Scientist: One lysine on a helix of the target meets two loops of the starting nanobody. The target is a helix-turn-helix transcriptional regulator from Bacillaceae, and both chains are numbered sequentially.

Target: MTTNIRQLREAKGLQQQEMAKMLGYKSLSKYNEIEQGKRGLPASKAILAAKILDCSLDDIFLLSDFPKWTKRKGDN

Starting nanobody: QVQLQESGGGLVQAGGSLRLSCAASGGDLILLAEAWFRQAPGKAREFAAGIKVLLDSTDYEDSVKGRFTISRDNAKNTMYLQMNSLKPEDTAVYYCAALKRGLRRPLRDPSNYDYWGKGTQVTVSS

Co-folded model of the target and the binder:
Amino acid sequence: MTTNIRQLREAKGLQQQEMAKMLGYKSLSKYNEIEQGKRGLPASKAILAAKILDCSLDDIFLLSDFPKWTKRKGDN
Amino acid sequence: QVQLQESGGGLVQAGGSLRLSCAASGGDLILLAEAWFRQAPGKAREFAAGIKVLLDSTDYEDSVKGRFTISRDNAKNTMYLQMNSLKPEDTAVYYCAALKRGLRRPLRDPSNYDYWGKGTQVTVSS
Repeated sequence: MTTNIRQLREAKGLQQQEMAKMLGYKSLSKYNEIEQGKRGLPASKAILAAKILDCSLDDIFLLSDFPKWTKRKGDN
Repeated sequence: QVQLQESGGGLVQAGGSLRLSCAASGGDLILLAEAWFRQAPGKAREFAAGIKVLLDSTDYEDSVKGRFTISRDNAKNTMYLQMNSLKPEDTAVYYCAALKRGLRRPLRDPSNYDYWGKGTQVTVSS
């Protein structure tokens, strides 16, 4: 299961440890498994992640051959 | 939409204390950051204290550090500023501000906050 959450977090300059804490993960290892695609990202945490990262759920879950992390709210 | 309402301002003698409250109401009230700014007569609005809500981490302007304490009651969606050892130079209108999206924004920069209260006057007499 792959998501764009690691790339989005890195583009925003947030540490993995901070993101894990904000999403309510007590184990950084468990959160790292989510970023690696070894563990699923629950919908409730994906909604919170989108708020933290100022992105859409599509930005997190959709895979594309074109630049997926270049989508920005209000970019015109 | 988030609405912010400050309370607890007033007139106090130097050395005294006040506790400001900022109650948030409206729809989705999951806030990423909240802060207190203050504006003295003839001056720019300045950061006083802020909190990154989900990280429970705080920041203070040097001039208030040790005297002011920011806190939050997450169940009530209410932020507080305990102001002790007040000085005449603390006289200002105090504003609460909130951020719902995009945590990477600097806490001290007022342009990064999406929601603002109307302010509460704090006056510290000599």

What surrounds that lysine?

Colleague: Lys51 sits beside the target's hydrophobic Met22, Leu48 and Ile52, with its Asp54 in a nearby loop. The structures here are generated by a model, and every effect on binding is a prediction from them, not a measurement.

Scientist: What does Arg104→Ile do in the binder's CDR3?

Colleague: It is predicted to weaken binding sharply. Arginine rests against the target's Lys12 and Gly13 and hydrogen-bonds to the Lys12 backbone. Isoleucine's side chain cannot donate that bond, and the mutant has no reliable placement on the target.

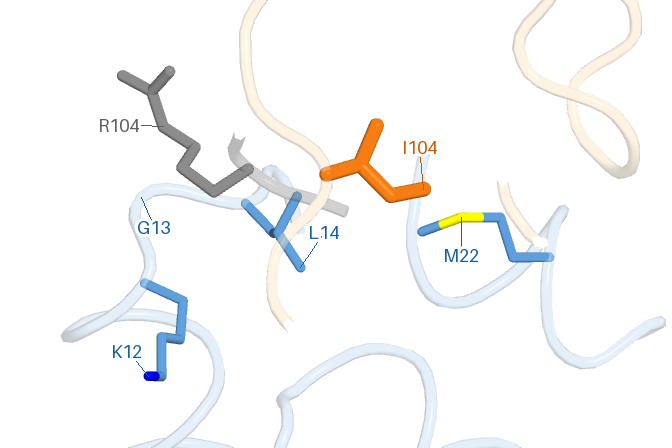
Arg104→Ile overlaid on the earlier pose, with the old side chain gray, the new one orange, and target residues including Lys12 and Gly13 blue. Each close-up shows one of several predicted models, with close polar atoms joined by dashes; the discussion ignores those that don't recur across predictions.

Scientist: And Leu54→Thr, in CDR2?

Colleague: The calculation strongly disfavors it. The binder's Leu54 lies across the target's Met22, Leu48 and Ile52. Threonine is shorter and brings a hydroxyl to this greasy patch, which may be why no convincing complex emerges.

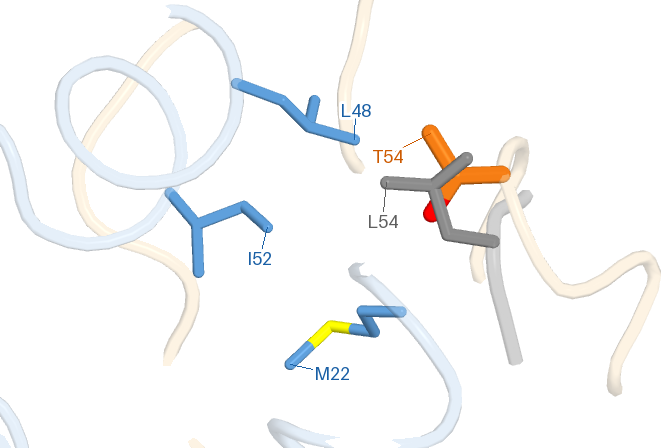
Leu54→Thr beside the target's Met22, Leu48 and Ile52.

Scientist: How does Arg104→Gln fare?

Colleague: It is predicted to strengthen binding and becomes the current lead. Glutamine stays against the target's Lys12 but gives up the backbone hydrogen bond and the Gly13 contact, so that bond is dispensable. Removing a positive charge next to a lysine, while staying polar, may be what helps.

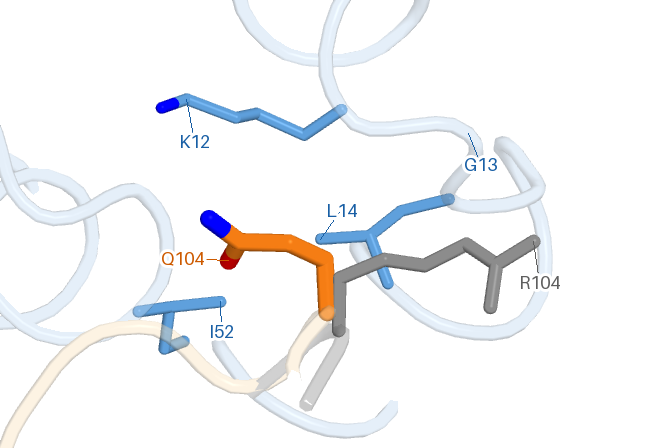
Arg104→Gln near the target's Lys12 and Gly13.

Scientist: With that in place, what about Leu55→Val in CDR2?

Colleague: Predicted binding falls steeply. The binder's leucine lies along the target's Glu18, Lys21 and Met22, with a backbone hydrogen bond to Lys21. The valine mutant's pose is uncertain, perhaps because a shorter side chain cannot span that helix face.

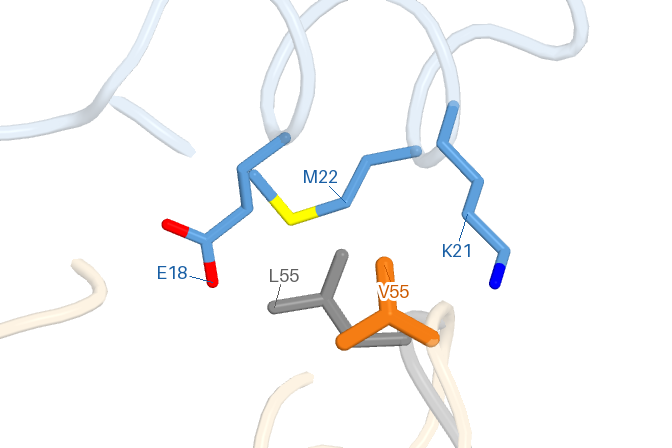
Leu55→Val alongside the target's Glu18, Lys21 and Met22.

Scientist: Suppose the mutation is Gln104→Asn.

Colleague: That is disfavored by the calculation, so glutamine stays. Both amides touch the target's Lys12, and the contacts don't explain the difference. Being one carbon shorter may leave asparagine less well seated.

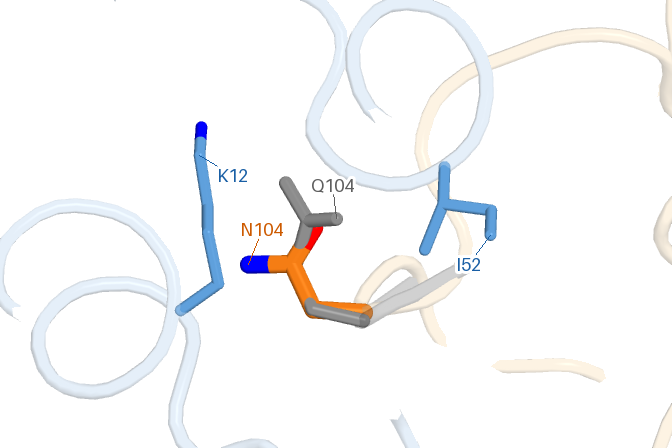
Gln104→Asn near the target's Lys12 and Ile52.

Scientist: What happens with Leu32→Ile in CDR1 and Leu54→Gly in CDR2 together?

Colleague: The pair is favored by the calculation, and both carry into the current lead. The binder's Ile32 keeps leucine's contact with the target's Ile52 and adds Lys51. Gly54 gives up the hydrophobic patch and only grazes the target's Lys21 and Met22. Meanwhile, the binder's Leu103 gains contacts with the target's Leu14 and Ile52, and its Ile30 loses a backbone hydrogen bond to Lys51.

Glycine may let the loops resettle in a way threonine does not, or Ile32 may compensate. Neither mutation appears alone, so neither can take the credit.

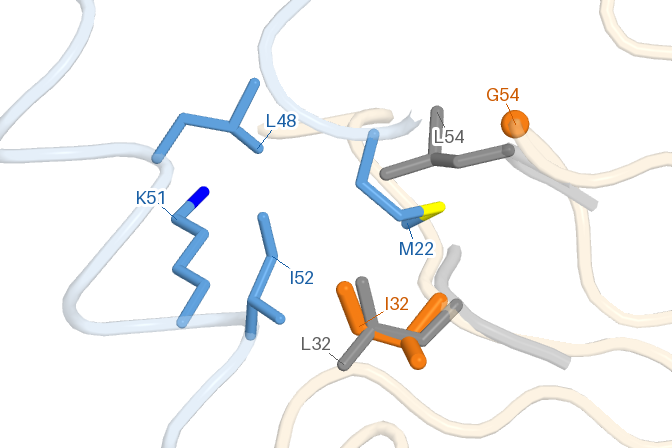
Leu32→Ile and Leu54→Gly around the target's Met22, Leu48, Lys51 and Ile52.

Scientist: Where does Asp28→Leu, in CDR1, come out?

Colleague: Far below the current lead in predicted binding. The aspartate forms a salt bridge with the target's Lys51. Leucine is similar in size but uncharged, and the mutant finds no dependable pose, suggesting that the charge pairing matters.

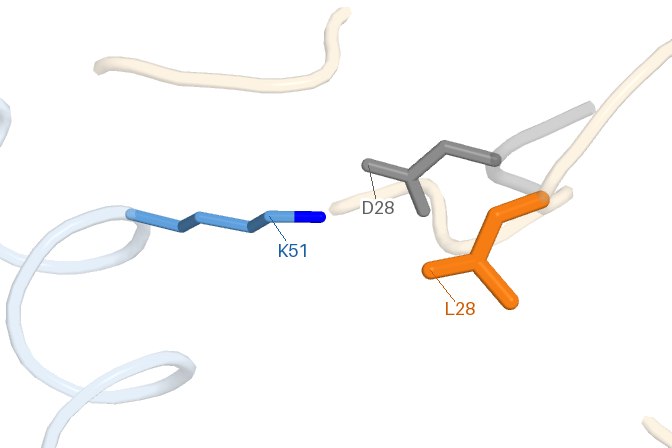
Asp28→Leu overlaid on the earlier pose, by the target's Lys51.

Scientist: What if Gln104→Arg restores the original residue?

Colleague: The calculation disfavors it heavily. Glutamine's contact with the target's Lys12 gives way to an unresolved pose. Charge repulsion could contribute, but the starting design accommodates arginine, so the mutations at binder positions 32 and 54 may have made this spot less forgiving.

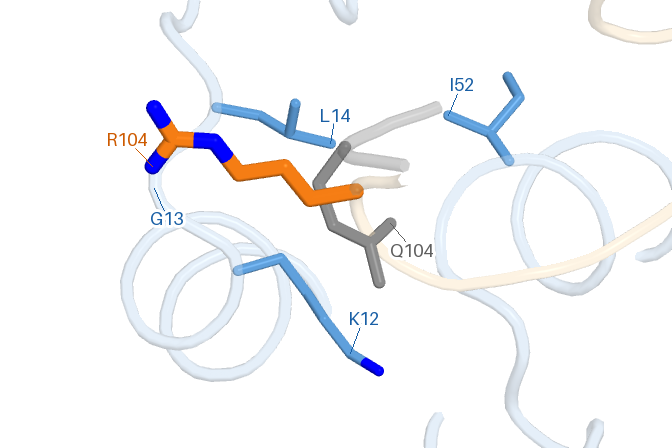
Gln104→Arg overlaid on the earlier pose, near the target's Lys12 and Gly13.

Scientist: Elsewhere in CDR3, what does Arg101→Ser do?

Colleague: A large loss of binding is predicted. This arginine lies against the target's Asp54, forms a salt bridge with it, and hydrogen-bonds to the backbone of the target's Ala50 and Cys55. Serine has neither the charge nor the reach for that network, and the mutant cannot be placed with confidence.

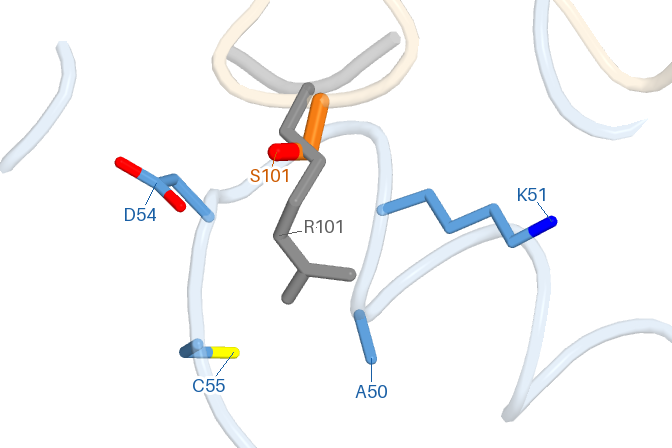
Arg101→Ser facing the target's Ala50, Asp54 and Cys55.

Scientist: And Arg101→Lys, which keeps the charge?

Colleague: It too is predicted to weaken binding greatly, with no trustworthy pose. Lysine could in principle pair with the target's Asp54, but it lacks arginine's flat guanidinium group, which donates hydrogen bonds in several directions at once. Charge alone seems insufficient.

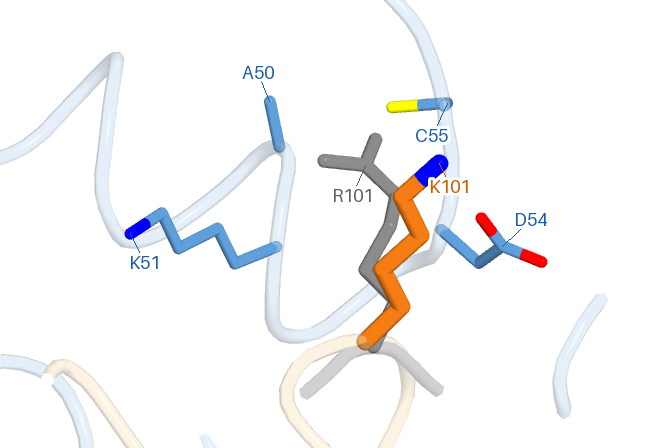
Arg101→Lys overlaid on the earlier pose, facing the target's Ala50, Asp54 and Cys55.

Scientist: Next door, how does Gly102→Trp behave?

Colleague: It is strongly disfavored by the calculation. The binder's glycine makes a backbone-to-backbone hydrogen bond with the target's Lys51, so the chains run close here. An indole ring probably has no room, and the model settles on no clear arrangement.

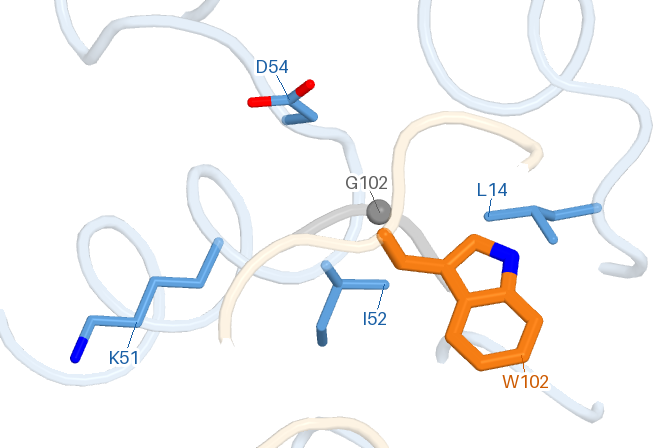
Gly102→Trp overlaid on the earlier pose, near the target's Lys51, Ile52 and Asp54.

Scientist: What about a negative charge, with Gln104→Asp?

Colleague: Predicted binding drops a long way. Aspartate might seem a natural partner for the target's Lys12, which glutamine touches, yet no credible complex results. It is as short as asparagine, and its charge may be poorly placed to reach the lysine's tip.

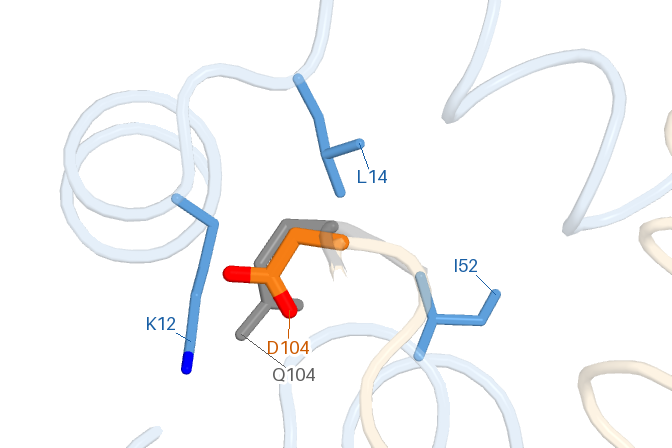
Gln104→Asp near the target's Lys12 and Leu14.

Scientist: Take Ile32→Tyr and Gln104→Ile together.

Colleague: The combination is predicted to weaken binding severely. In the current lead, Ile32 contacts the target's Lys51 and Ile52, and Gln104 its Lys12; the mutant has no reliable pose. Tyrosine could crowd the helix, but isoleucine at 104 already fares poorly in the starting design, so tyrosine's share is unknown.

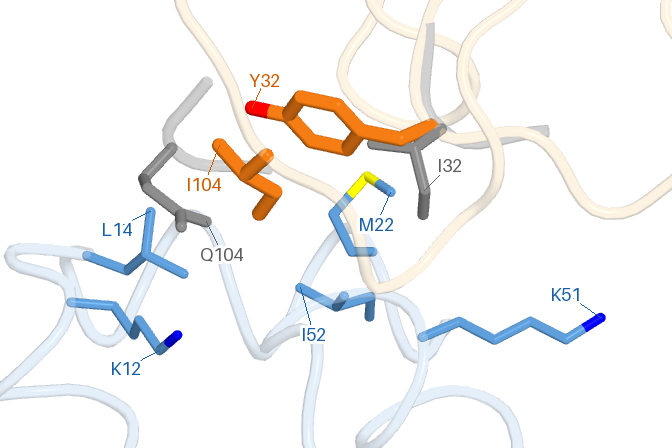
Ile32→Tyr and Gln104→Ile overlaid on the earlier pose, with the target's Lys12, Lys51 and Ile52.

Scientist: How about Arg101→Asn?

Colleague: The calculation disfavors it by a wide margin, and its position on the target is uncertain. Asparagine can donate hydrogen bonds, but it cannot form the salt bridge to the target's Asp54 and is probably too short to link Ala50 and Cys55.

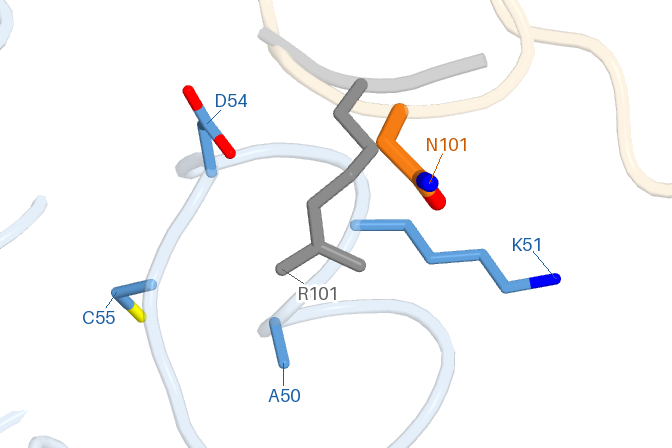
Arg101→Asn facing the target's Ala50, Asp54 and Cys55.

Scientist: What does Ile30→Phe do in CDR1?

Colleague: Binding is predicted to strengthen, making this the current lead. Isoleucine only brushes the target's Leu48 and Lys51, whereas phenylalanine sits against both and reaches Ile52. The binder's Ile32 loses its Lys51 contact. The ring plausibly covers hydrophobic surface left open when the binder's Leu54 became glycine.

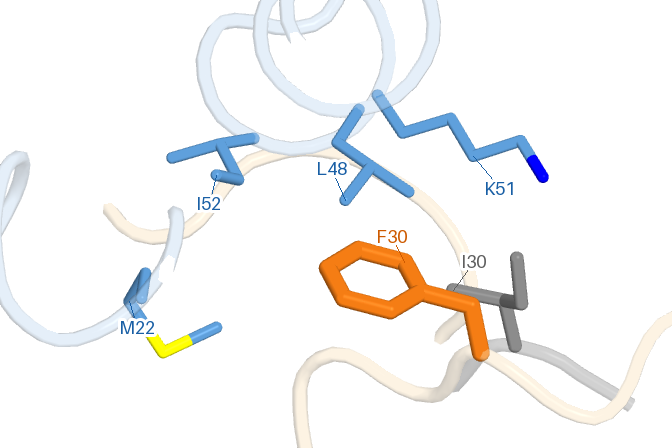
Ile30→Phe beside the target's Leu48, Lys51 and Ile52.

Scientist: And the same ring in CDR3, Gly102→Phe?

Colleague: There it is predicted to weaken binding drastically, with no well-defined pose. As with tryptophan, bulk probably prevents the close approach behind glycine's backbone bond to the target's Lys51.

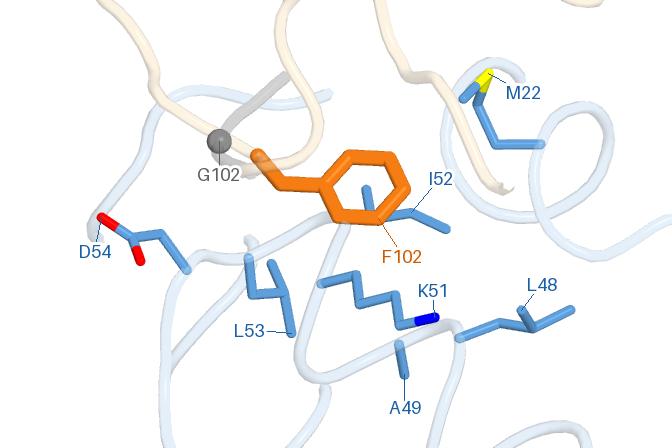
Gly102→Phe overlaid on the earlier pose, near the target's Lys51, Ile52 and Asp54.

Scientist: Which design comes out best overall?

Colleague: The one carrying Ile30→Phe, Leu32→Ile, Leu54→Gly and Arg104→Gln. Its interface is modelled with confidence, and it is predicted to bind far better than the start.

Final nanobody: QVQLQESGGGLVQAGGSLRLSCAASGGDLFLIAEAWFRQAPGKAREFAAGIKVGLDSTDYEDSVKGRFTISRDNAKNTMYLQMNSLKPEDTAVYYCAALKRGLQRPLRDPSNYDYWGKGTQVTVSS

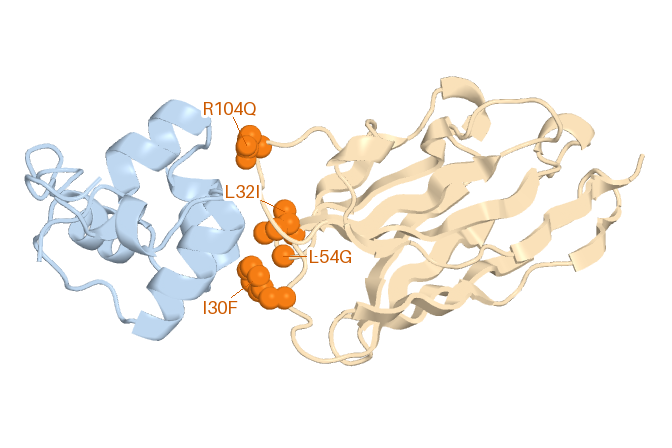
The final complex, with the target pale blue, the binder pale orange and the side chains that differ from the start as orange spheres.

Scientist: So what does this target want from a binder?

Colleague: The predictions favor charged partners around a hydrophobic center. The binder's Asp28 pairs with the target's Lys51, and its Arg101 ties together the target's Ala50, Asp54 and Cys55. The binder's Arg105 also forms a salt bridge with that aspartate in the final model, though no mutant tests it.

In the center, the binder's Phe30, Ile32, Leu55 and Leu103 cover the target's Leu14, Met22, Leu48 and Ile52, while Gly102 and Leu103 hydrogen-bond backbone to backbone with the target's Lys51 and Ile52. Beside the target's Lys12, the long, neutral glutamine does best among the residues tried at 104.

On the binder, the calculation argues against removing the charge at 28, replacing Arg101 even with lysine, shortening Leu55, putting threonine at 54, or using a charged, shorter or hydrophobic residue at 104. An aromatic ring is favored at 30, where there appears to be surface to cover, and disfavored at 102, where the backbones meet.